Side-chain substitutions in a minibinder against a DUF1059 protein

The target is a DUF1059 domain-containing protein from Candidatus Magasanikbacteria bacterium.

Target sequence: MYHLSCKDVSGLSCPYKTDGDSEIEVIDDVKDHVFTKHEDHINTMMDDEEMTEDDLEDKMQMMITMS

Starting binder sequence: SVEERVAREVREKLEEMIEIFEEYGLSEKIERRLRELAREIRAERSILAEALFMAKLALKHMMRSPNVSEEAKRLFEEIYEEMFEIIMAYLAQ

In silico complex, binder last:
């Protein structure tokens, strides 16, 4: 079971997290969440760190935990 | 403690990567972020994962640039892989 949290990706004090059977599933879920609920923040973060969307997905993958 | 050792070893790898990265002036933003991480590094999962992410981003910038020597690319990647192994071994316990 894979787990991913908004807080670990965005740095915000957001309690959103998801669990899933695959890495792609949890990445897509949290990605939809941050671009829906935190669009201005995530775009600013990506510009400040010179990240592409592919880089954001790499970050998400590194923040996944398994149980 | 294991936590203190891991934090020290990761900090040392970040500092080695910063020295190589700054020689080429590829990104002041990434340099700044790497220095911040090196100062704040501790044996906490999200901080260690952030260090891996930022080091990988720096490596991508190195690999893309035609002005970075093959030796610098290889050395940077080797340091990254060493840091990756330290962090993954710690997180797997």
């Amino acid at each position: 079971m894979y787990h991913l949290s908004c807080k670990d990706v965005s740095g915000l004090s957001c309690p959103y997290k998801t669990d899933g059977d695959s890495e792609i599933e949890v990445i897509d879920d949290v990605k939809d969440h941050v671009f829906t609920k935190h669009e201005d923040h995530i775009n600013t973060m990506m510009d400040d760190e010179e990240m592409t969307e592919d880089d954001l997905e790499d970050k998400m993958q590194m923040m996944i935990t398994m149980s | 403690s294991v936590e203190e050792r891991v934090a020290r070893e990761v900090r040392e790898k970040l500092e080695e990567m910063i020295e190589i990265f700054e020689e080429y002036g590829l990104s002041e933003k990434i340099e700044r972020r790497l220095r911040e991480l090196a100062r704040e590094i501790r044996a906490e999962r999200s901080i260690l994962a952030e260090a891996l992410f930022m080091a990988k981003l720096a490596l991508k910038h190195m690999m893309r640039s035609p002005n970075v020597s093959e030796e610098a690319k290889r050395l940077f990647e080797e340091i990254y892989e060493e840091m990756f192994e330290i962090i993954m071994a710690y997180l797997a316990q």

Every structure and binding outcome described here comes from computation rather than experiment.

The first variant combines A49G and L52K, which probably impair predicted binding relative to the starting design. Both positions lie in binder helix 3. Ala49 rests against target Met63, whereas glycine, lacking the methyl group, hardly reaches it. Position 52 only grazes target Met62 as either leucine or lysine. Lost packing or a more flexible helix could be responsible, but the substitutions are not tested separately. The starting design remains the reference, meaning the best design so far, on which each new variant is built.

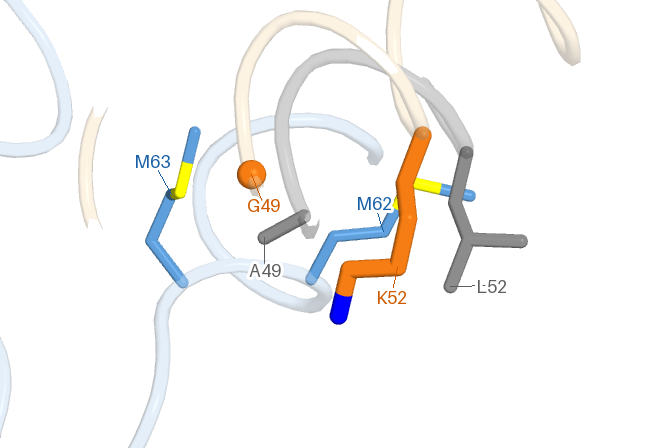
A49G and L52K beside target Met62 and Met63, with old side chains in gray, new ones in orange and target residues in blue. Only one of the repeated predictions is pictured each time, with dashes for its possible hydrogen bonds; the text counts only contacts that most of the models share.

The predicted grip of the S46A variant on the target tightens. In helix 3, Ser46 and Ala46 both make only glancing contact with target Asp8 and Met63, so the contacts do not explain the gain. Alanine favors helices more than serine does and may steady this segment. S46A enters the reference.

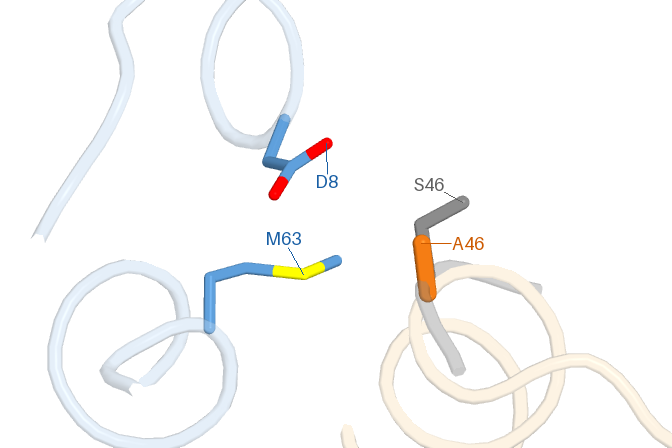
S46A with target Asp8 and Met63.

The variant with R45H and L91N is classified by prediction as affinity-enhancing. Arg45, in helix 3, lies against target Thr65. His45 keeps that contact, packs against target Met63 and hydrogen bonds to its backbone. Elsewhere, binder Ala49 gains packing with target Met62, and binder His61 gains a hydrogen bond to target Glu50. Position 91, in helix 4, has no lasting target contact either way. The compact histidine ring seems the likelier contributor, though the pair cannot establish that. Both substitutions carry forward.

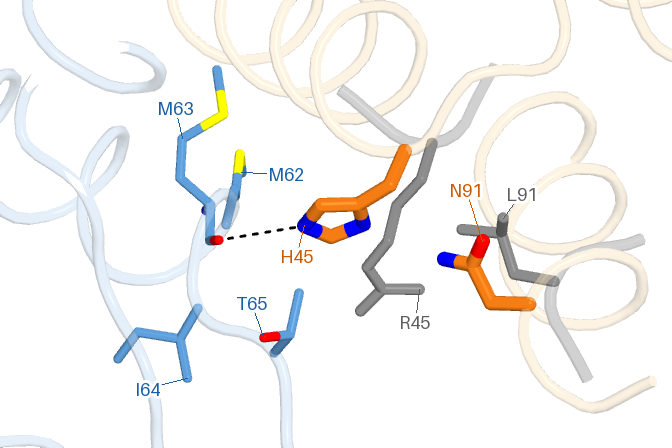
The R45H and L91N variant, with target Met62, Met63, Ile64 and Thr65.

Together, F53R and K56A probably impair modelled binding severely. In helix 3 of the reference, Phe53 lies across target Met51, Asp55, Asp58, Lys59 and Met62, and Lys56 also leans on Met62. The variant cannot be placed reliably on the target, so its contacts are unknown. An aromatic ring suits methionines and the carbon portions of charged side chains, and a flexible, charged arginine may replace it poorly. Shortening Lys56 could add to the loss.

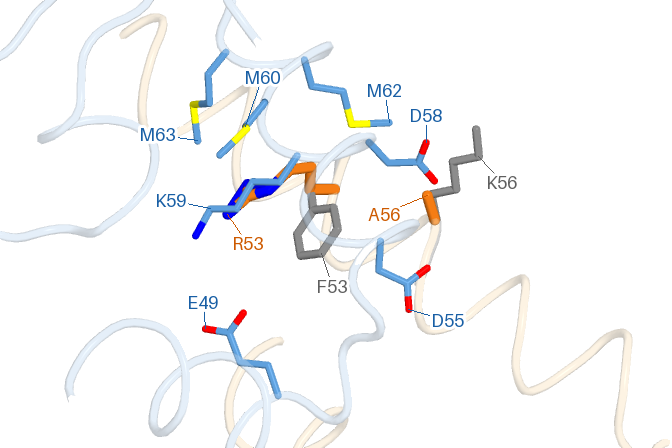
F53R and K56A laid onto the earlier design's pose, near target Asp55, Asp58, Lys59 and Met62.

With I41L, the predicted grip neither tightens nor loosens appreciably. This binder loop position has no consistent contact with the target before or after, and the two side chains are alike in size and hydrophobicity. The reference keeps Ile41.

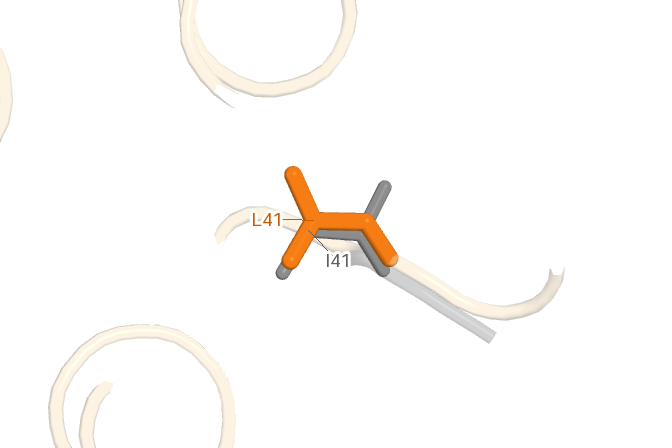
I41L, with no target residue near enough to be drawn.

The pairing of F53D with K60M is predicted to be strongly affinity-reducing. It removes both the Phe53 ring and the charge with which Lys60, also in helix 3, forms salt bridges to target Asp55 and Asp58. No dependable bound structure emerges. Plausibly, those aspartates repel the new Asp53 just as they lose their positive partner.

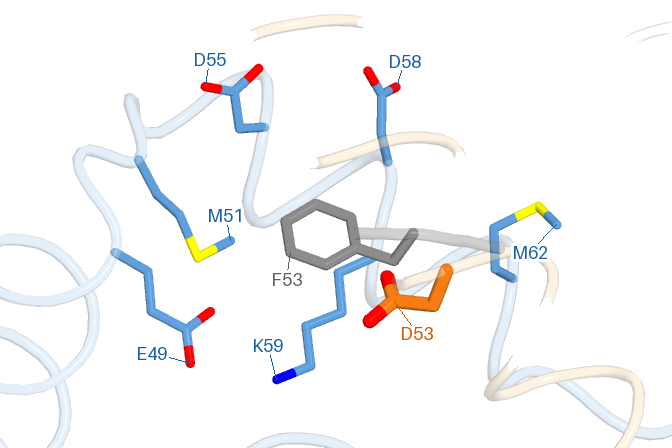
F53D among target Met51, Asp55, Asp58, Lys59 and Met62.

I30A with H45I is expected to impair binding greatly. Ile30, in binder helix 2, only brushes target Glu49 and Glu50, while His45 engages target Met63 and Thr65. An isoleucine side chain cannot supply the histidine's hydrogen bond, and a smaller residue at 30 might weaken the binder's own packing. Both ideas are inferences, since the variant's placement is uncertain.

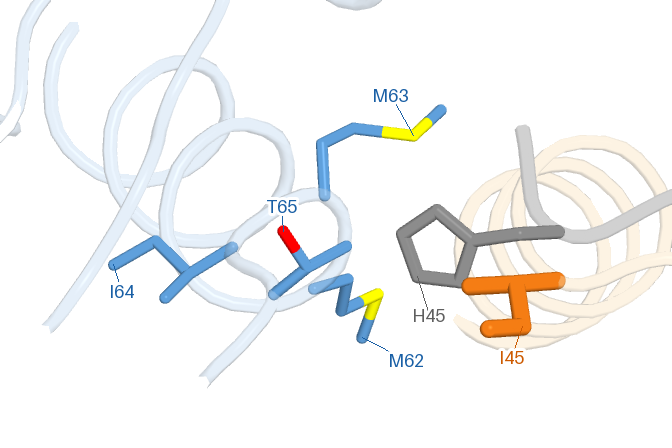
H45I beside target Met62, Met63, Ile64 and Thr65.

The modelled grip of the F53P and K56G variant loosens sharply, and no trustworthy complex is obtained. The Phe53 ring and the Lys56 chain, which both rest on target Met62 in the reference, are gone. Proline also interrupts helical hydrogen bonding and glycine adds flexibility, so helix 3 itself may suffer.

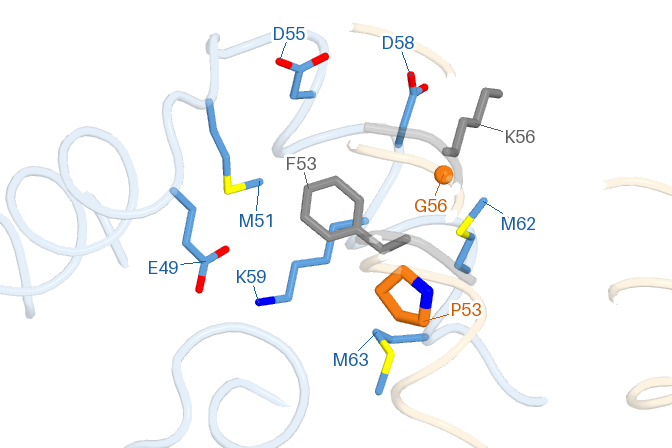
F53P and K56G with target Met51, Asp55, Asp58, Lys59 and Met62.

For F53E with K60V, the computed classification is strongly affinity-reducing. The binding arrangement is again unresolved. Glutamate brings negative charge to where the ring meets target Asp55 and Asp58, and valine cannot replace the salt bridges from Lys60. Being longer than aspartate brings no evident rescue, and the reference stands.

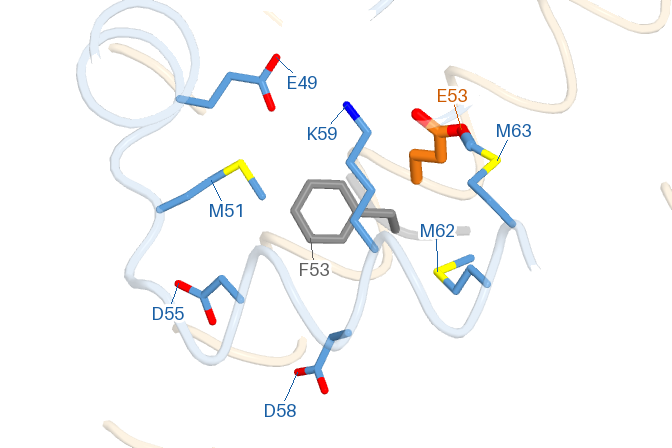
F53E near target Glu49, Met51, Asp55, Asp58, Lys59 and Met62.

L52G with S65D probably makes little difference to predicted binding. Position 52 stays at the fringe of target Met62, and binder loop position 65 has no persistent target contact. Binder Lys29 stops packing against target Glu50, with no clear net cost. The large Leu52 side chain appears dispensable, but neither substitution is retained.

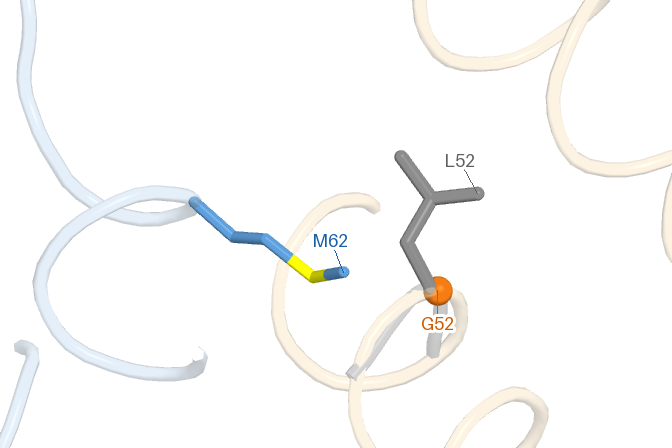
L52G next to target Met62.

With K60Y, the predicted grip loosens greatly. The salt bridges from binder Lys60 to target Asp55 and Asp58 give way to faint contact from a neutral tyrosine. This single substitution isolates the importance of position 60 and suggests that the acidic patch calls for a positive charge, which aromatic bulk cannot replace.

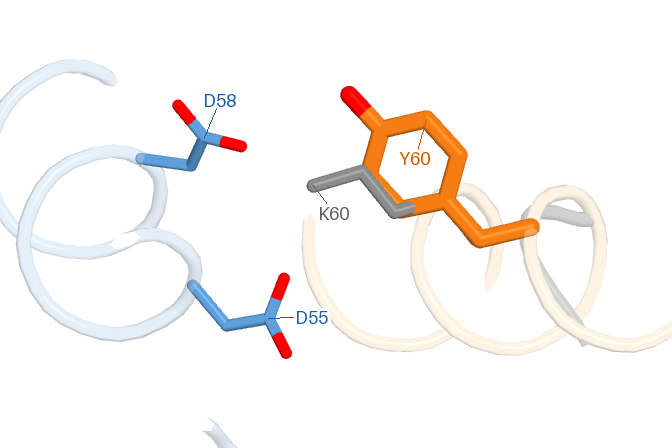
K60Y with target Asp55 and Asp58.

The M54N and L57T variant is classed as strongly affinity-reducing in the prediction. Both sites are in helix 3, where Leu57 presses against target Asp55 and Met54 just reaches target Glu49. There is no reliable complex from which to read new contacts. Smaller polar residues with weaker helix preferences may compromise the interface, the binder's fold or both.

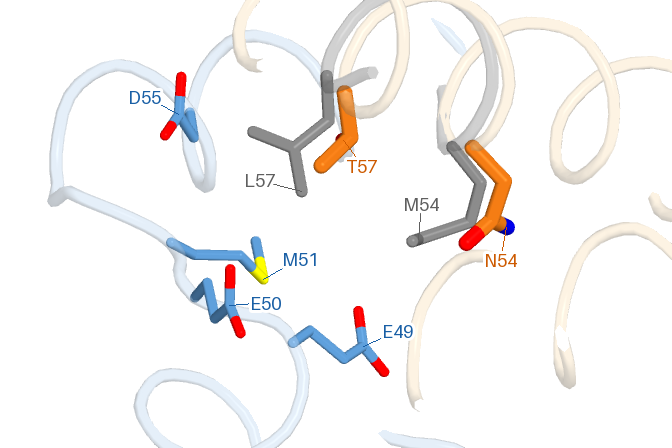
M54N and L57T near target Glu49, Glu50, Met51 and Asp55.

L52A with E77R probably improves modelled binding. Ala52 skims target Met62 much as leucine does, and position 77, in helix 4, makes no sustained target contact. Binder Lys29 actually loses its hydrogen bond to the backbone of target Asp47, and Phe53 loses its packing with target Met62. The contacts therefore leave the improvement unexplained, although replacing a negative charge with a positive one may suit this acidic target. Both substitutions join the reference.

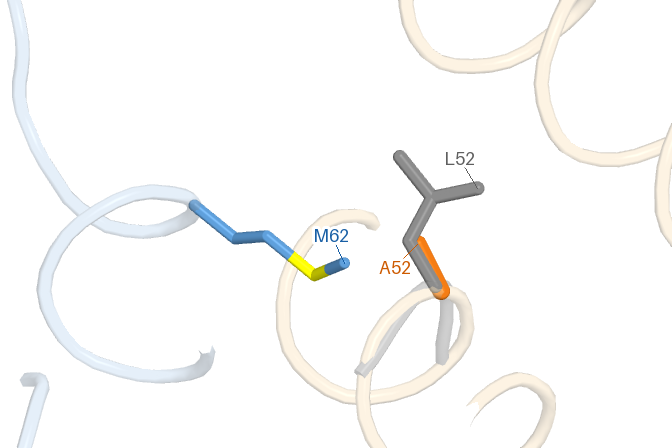
L52A next to target Met62.

The computed grip of the E50I and A52E variant loosens markedly. Binder Glu50, in helix 3, sits close to the like charge of target Glu49, but it also forms a salt bridge with target Lys59 and packs against Met63. Isoleucine preserves only the packing. Meanwhile, Glu52 settles against target Met62, and the Lys29 and Phe53 contacts just lost both return. These additions do not compensate, perhaps because the salt bridge matters more, though an acid at 52 may carry its own cost.

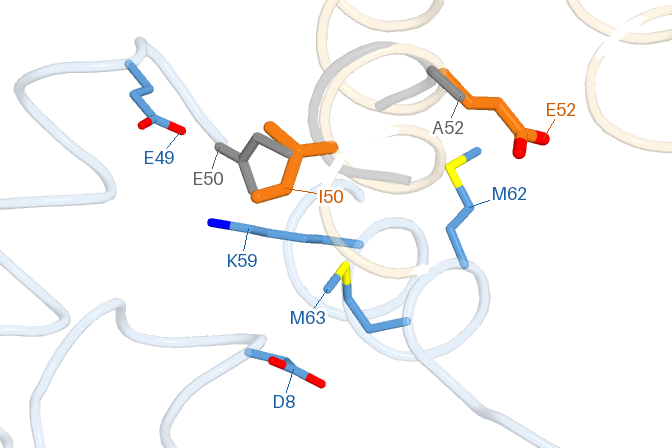
E50I and A52E with target Glu49, Lys59, Met62 and Met63.

For K29H with L75K, the predicted classification is affinity-enhancing. In helix 2, Lys29 lies against target Asp48, whereas His29 covers both Asp48 and Glu49. Position 75, in helix 4, has no regular target contact in either form. Helix 3 contacts also change: Phe53 trades packing with target Asp58 for Met62, and Leu57 picks up target Met51. Better hydrophobic matching may underlie the gain, which cannot be assigned to either substitution alone. Both carry forward.

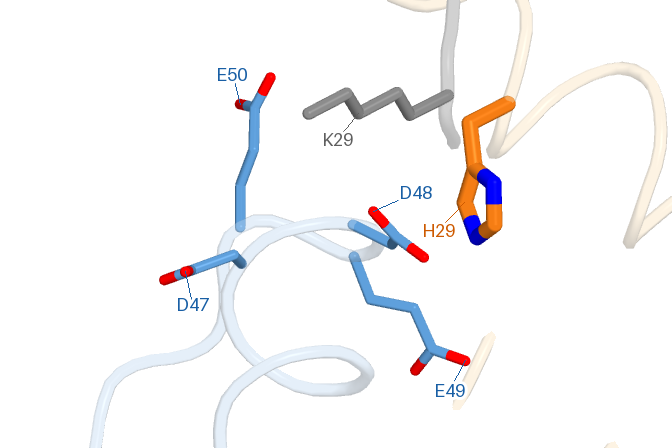
K29H beside target Asp47, Asp48, Glu49 and Glu50.

K56Y with H61E probably impairs predicted binding severely. In helix 3 of the current reference, Lys56 forms a salt bridge with target Asp58, while Tyr56 instead hydrogen bonds to target Asp55. His61 packs against and hydrogen bonds to target Glu50, whereas Glu61 confronts it with a like charge. Binder Leu57 also loses its packing with Asp55. Both substitutions make the binder more negative opposite acidic residues, a likely source of the penalty.

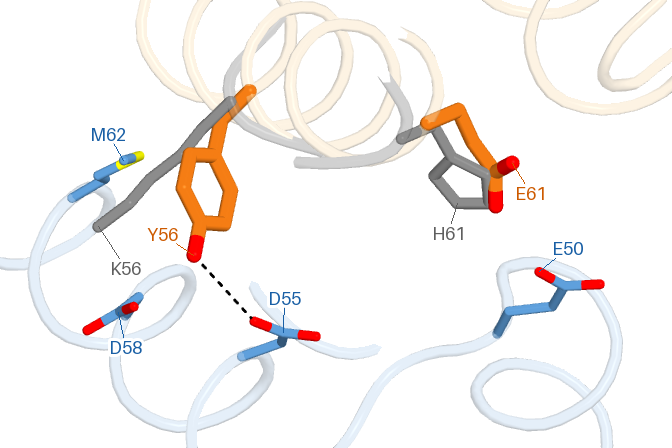
K56Y and H61E with target Glu50, Asp55, Asp58 and Met62.

With A46M and E50N, the modelled grip loosens substantially. Met46 packs against target Asp8 and Met63, which alanine scarcely reaches, but binder His45 loses its own packing with Met63. Asn50 keeps contact with Met63 and gives up the salt bridge to target Lys59. Both variants that neutralize binder Glu50 thus fare badly, which suggests that the bridge outweighs the nearby repulsion, although each includes a second substitution.

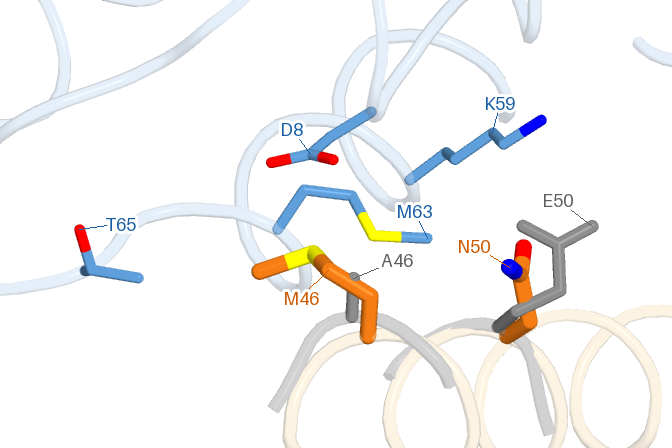
A46M and E50N near target Asp8, Lys59, Met63 and Thr65.

F53Y is classified by prediction as strongly affinity-reducing. Tyrosine adds only a hydroxyl group, yet the ring loses its packing with target Asp55 and Met62, retaining Met51 and Lys59. Neighboring binder Leu57 exchanges its contacts with target Met51 and Asp55 for Glu49. The site seems to accommodate the extra polar group poorly, so an aromatic ring alone is not enough. The reference keeps Phe53.

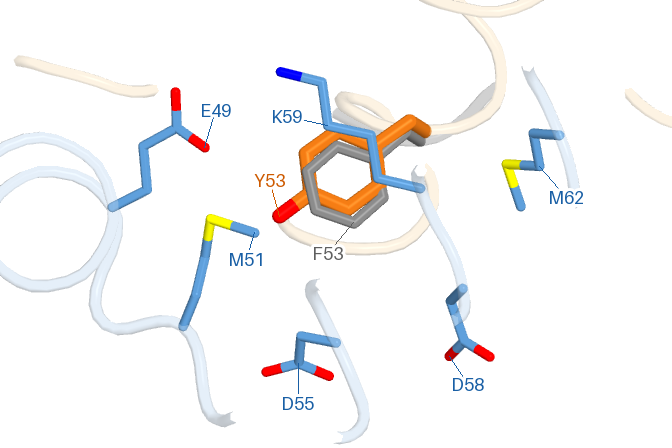
F53Y among target Glu49, Met51, Asp55, Lys59 and Met62.

The best design overall carries K29H, R45H, S46A, L52A, L75K, E77R and L91N. It is predicted to bind far better than the starting design, with a confidently modelled interface.

Final binder sequence: SVEERVAREVREKLEEMIEIFEEYGLSEHIERRLRELAREIRAEHAILAEAAFMAKLALKHMMRSPNVSEEAKRKFREIYEEMFEIIMAYNAQ

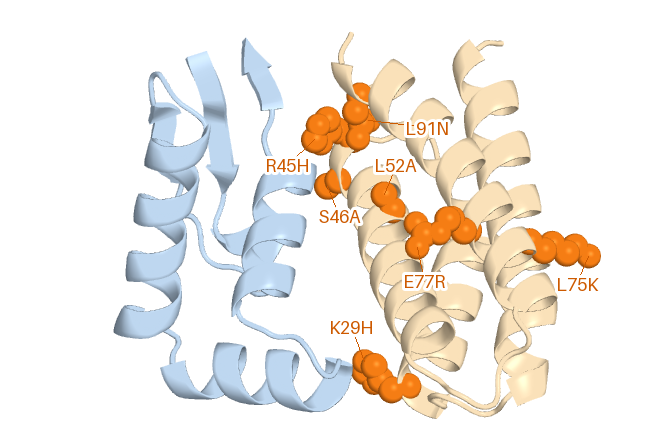
The whole final complex, with the target in pale blue, the binder in pale orange and side chains that differ from the start as orange spheres.

The predictions favor a binder whose helix 3 offers a hydrophobic center flanked by complementary charges. At the center, Phe53 meets target Met51, Asp55, Lys59 and Met62, supported by Leu57 against Met51 and Asp55 and by the small Ala49 against Met62 and Met63. Around them, binder Lys60 pairs with target Asp55, binder Lys56 with target Asp58, and binder Glu50 with target Lys59. Single substitutions make the case clearest for keeping Phe53 and Lys60.

At the edges, the predictions favor histidines, which can both pack and hydrogen bond. In the final design, binder His45 rests on target Met63 and Thr65 and now bonds to the backbone of Ile64, His61 bonds to target Glu50, and His29 packs against target Asp48 and Glu49. Alanine suits binder position 46 and suffices at 52. The changes to avoid, on these predictions, are replacing Phe53 even with tyrosine, removing the salt-bridging charges, setting new acids against the target's acidic residues, and putting polar or helix-breaking residues into the hydrophobic center.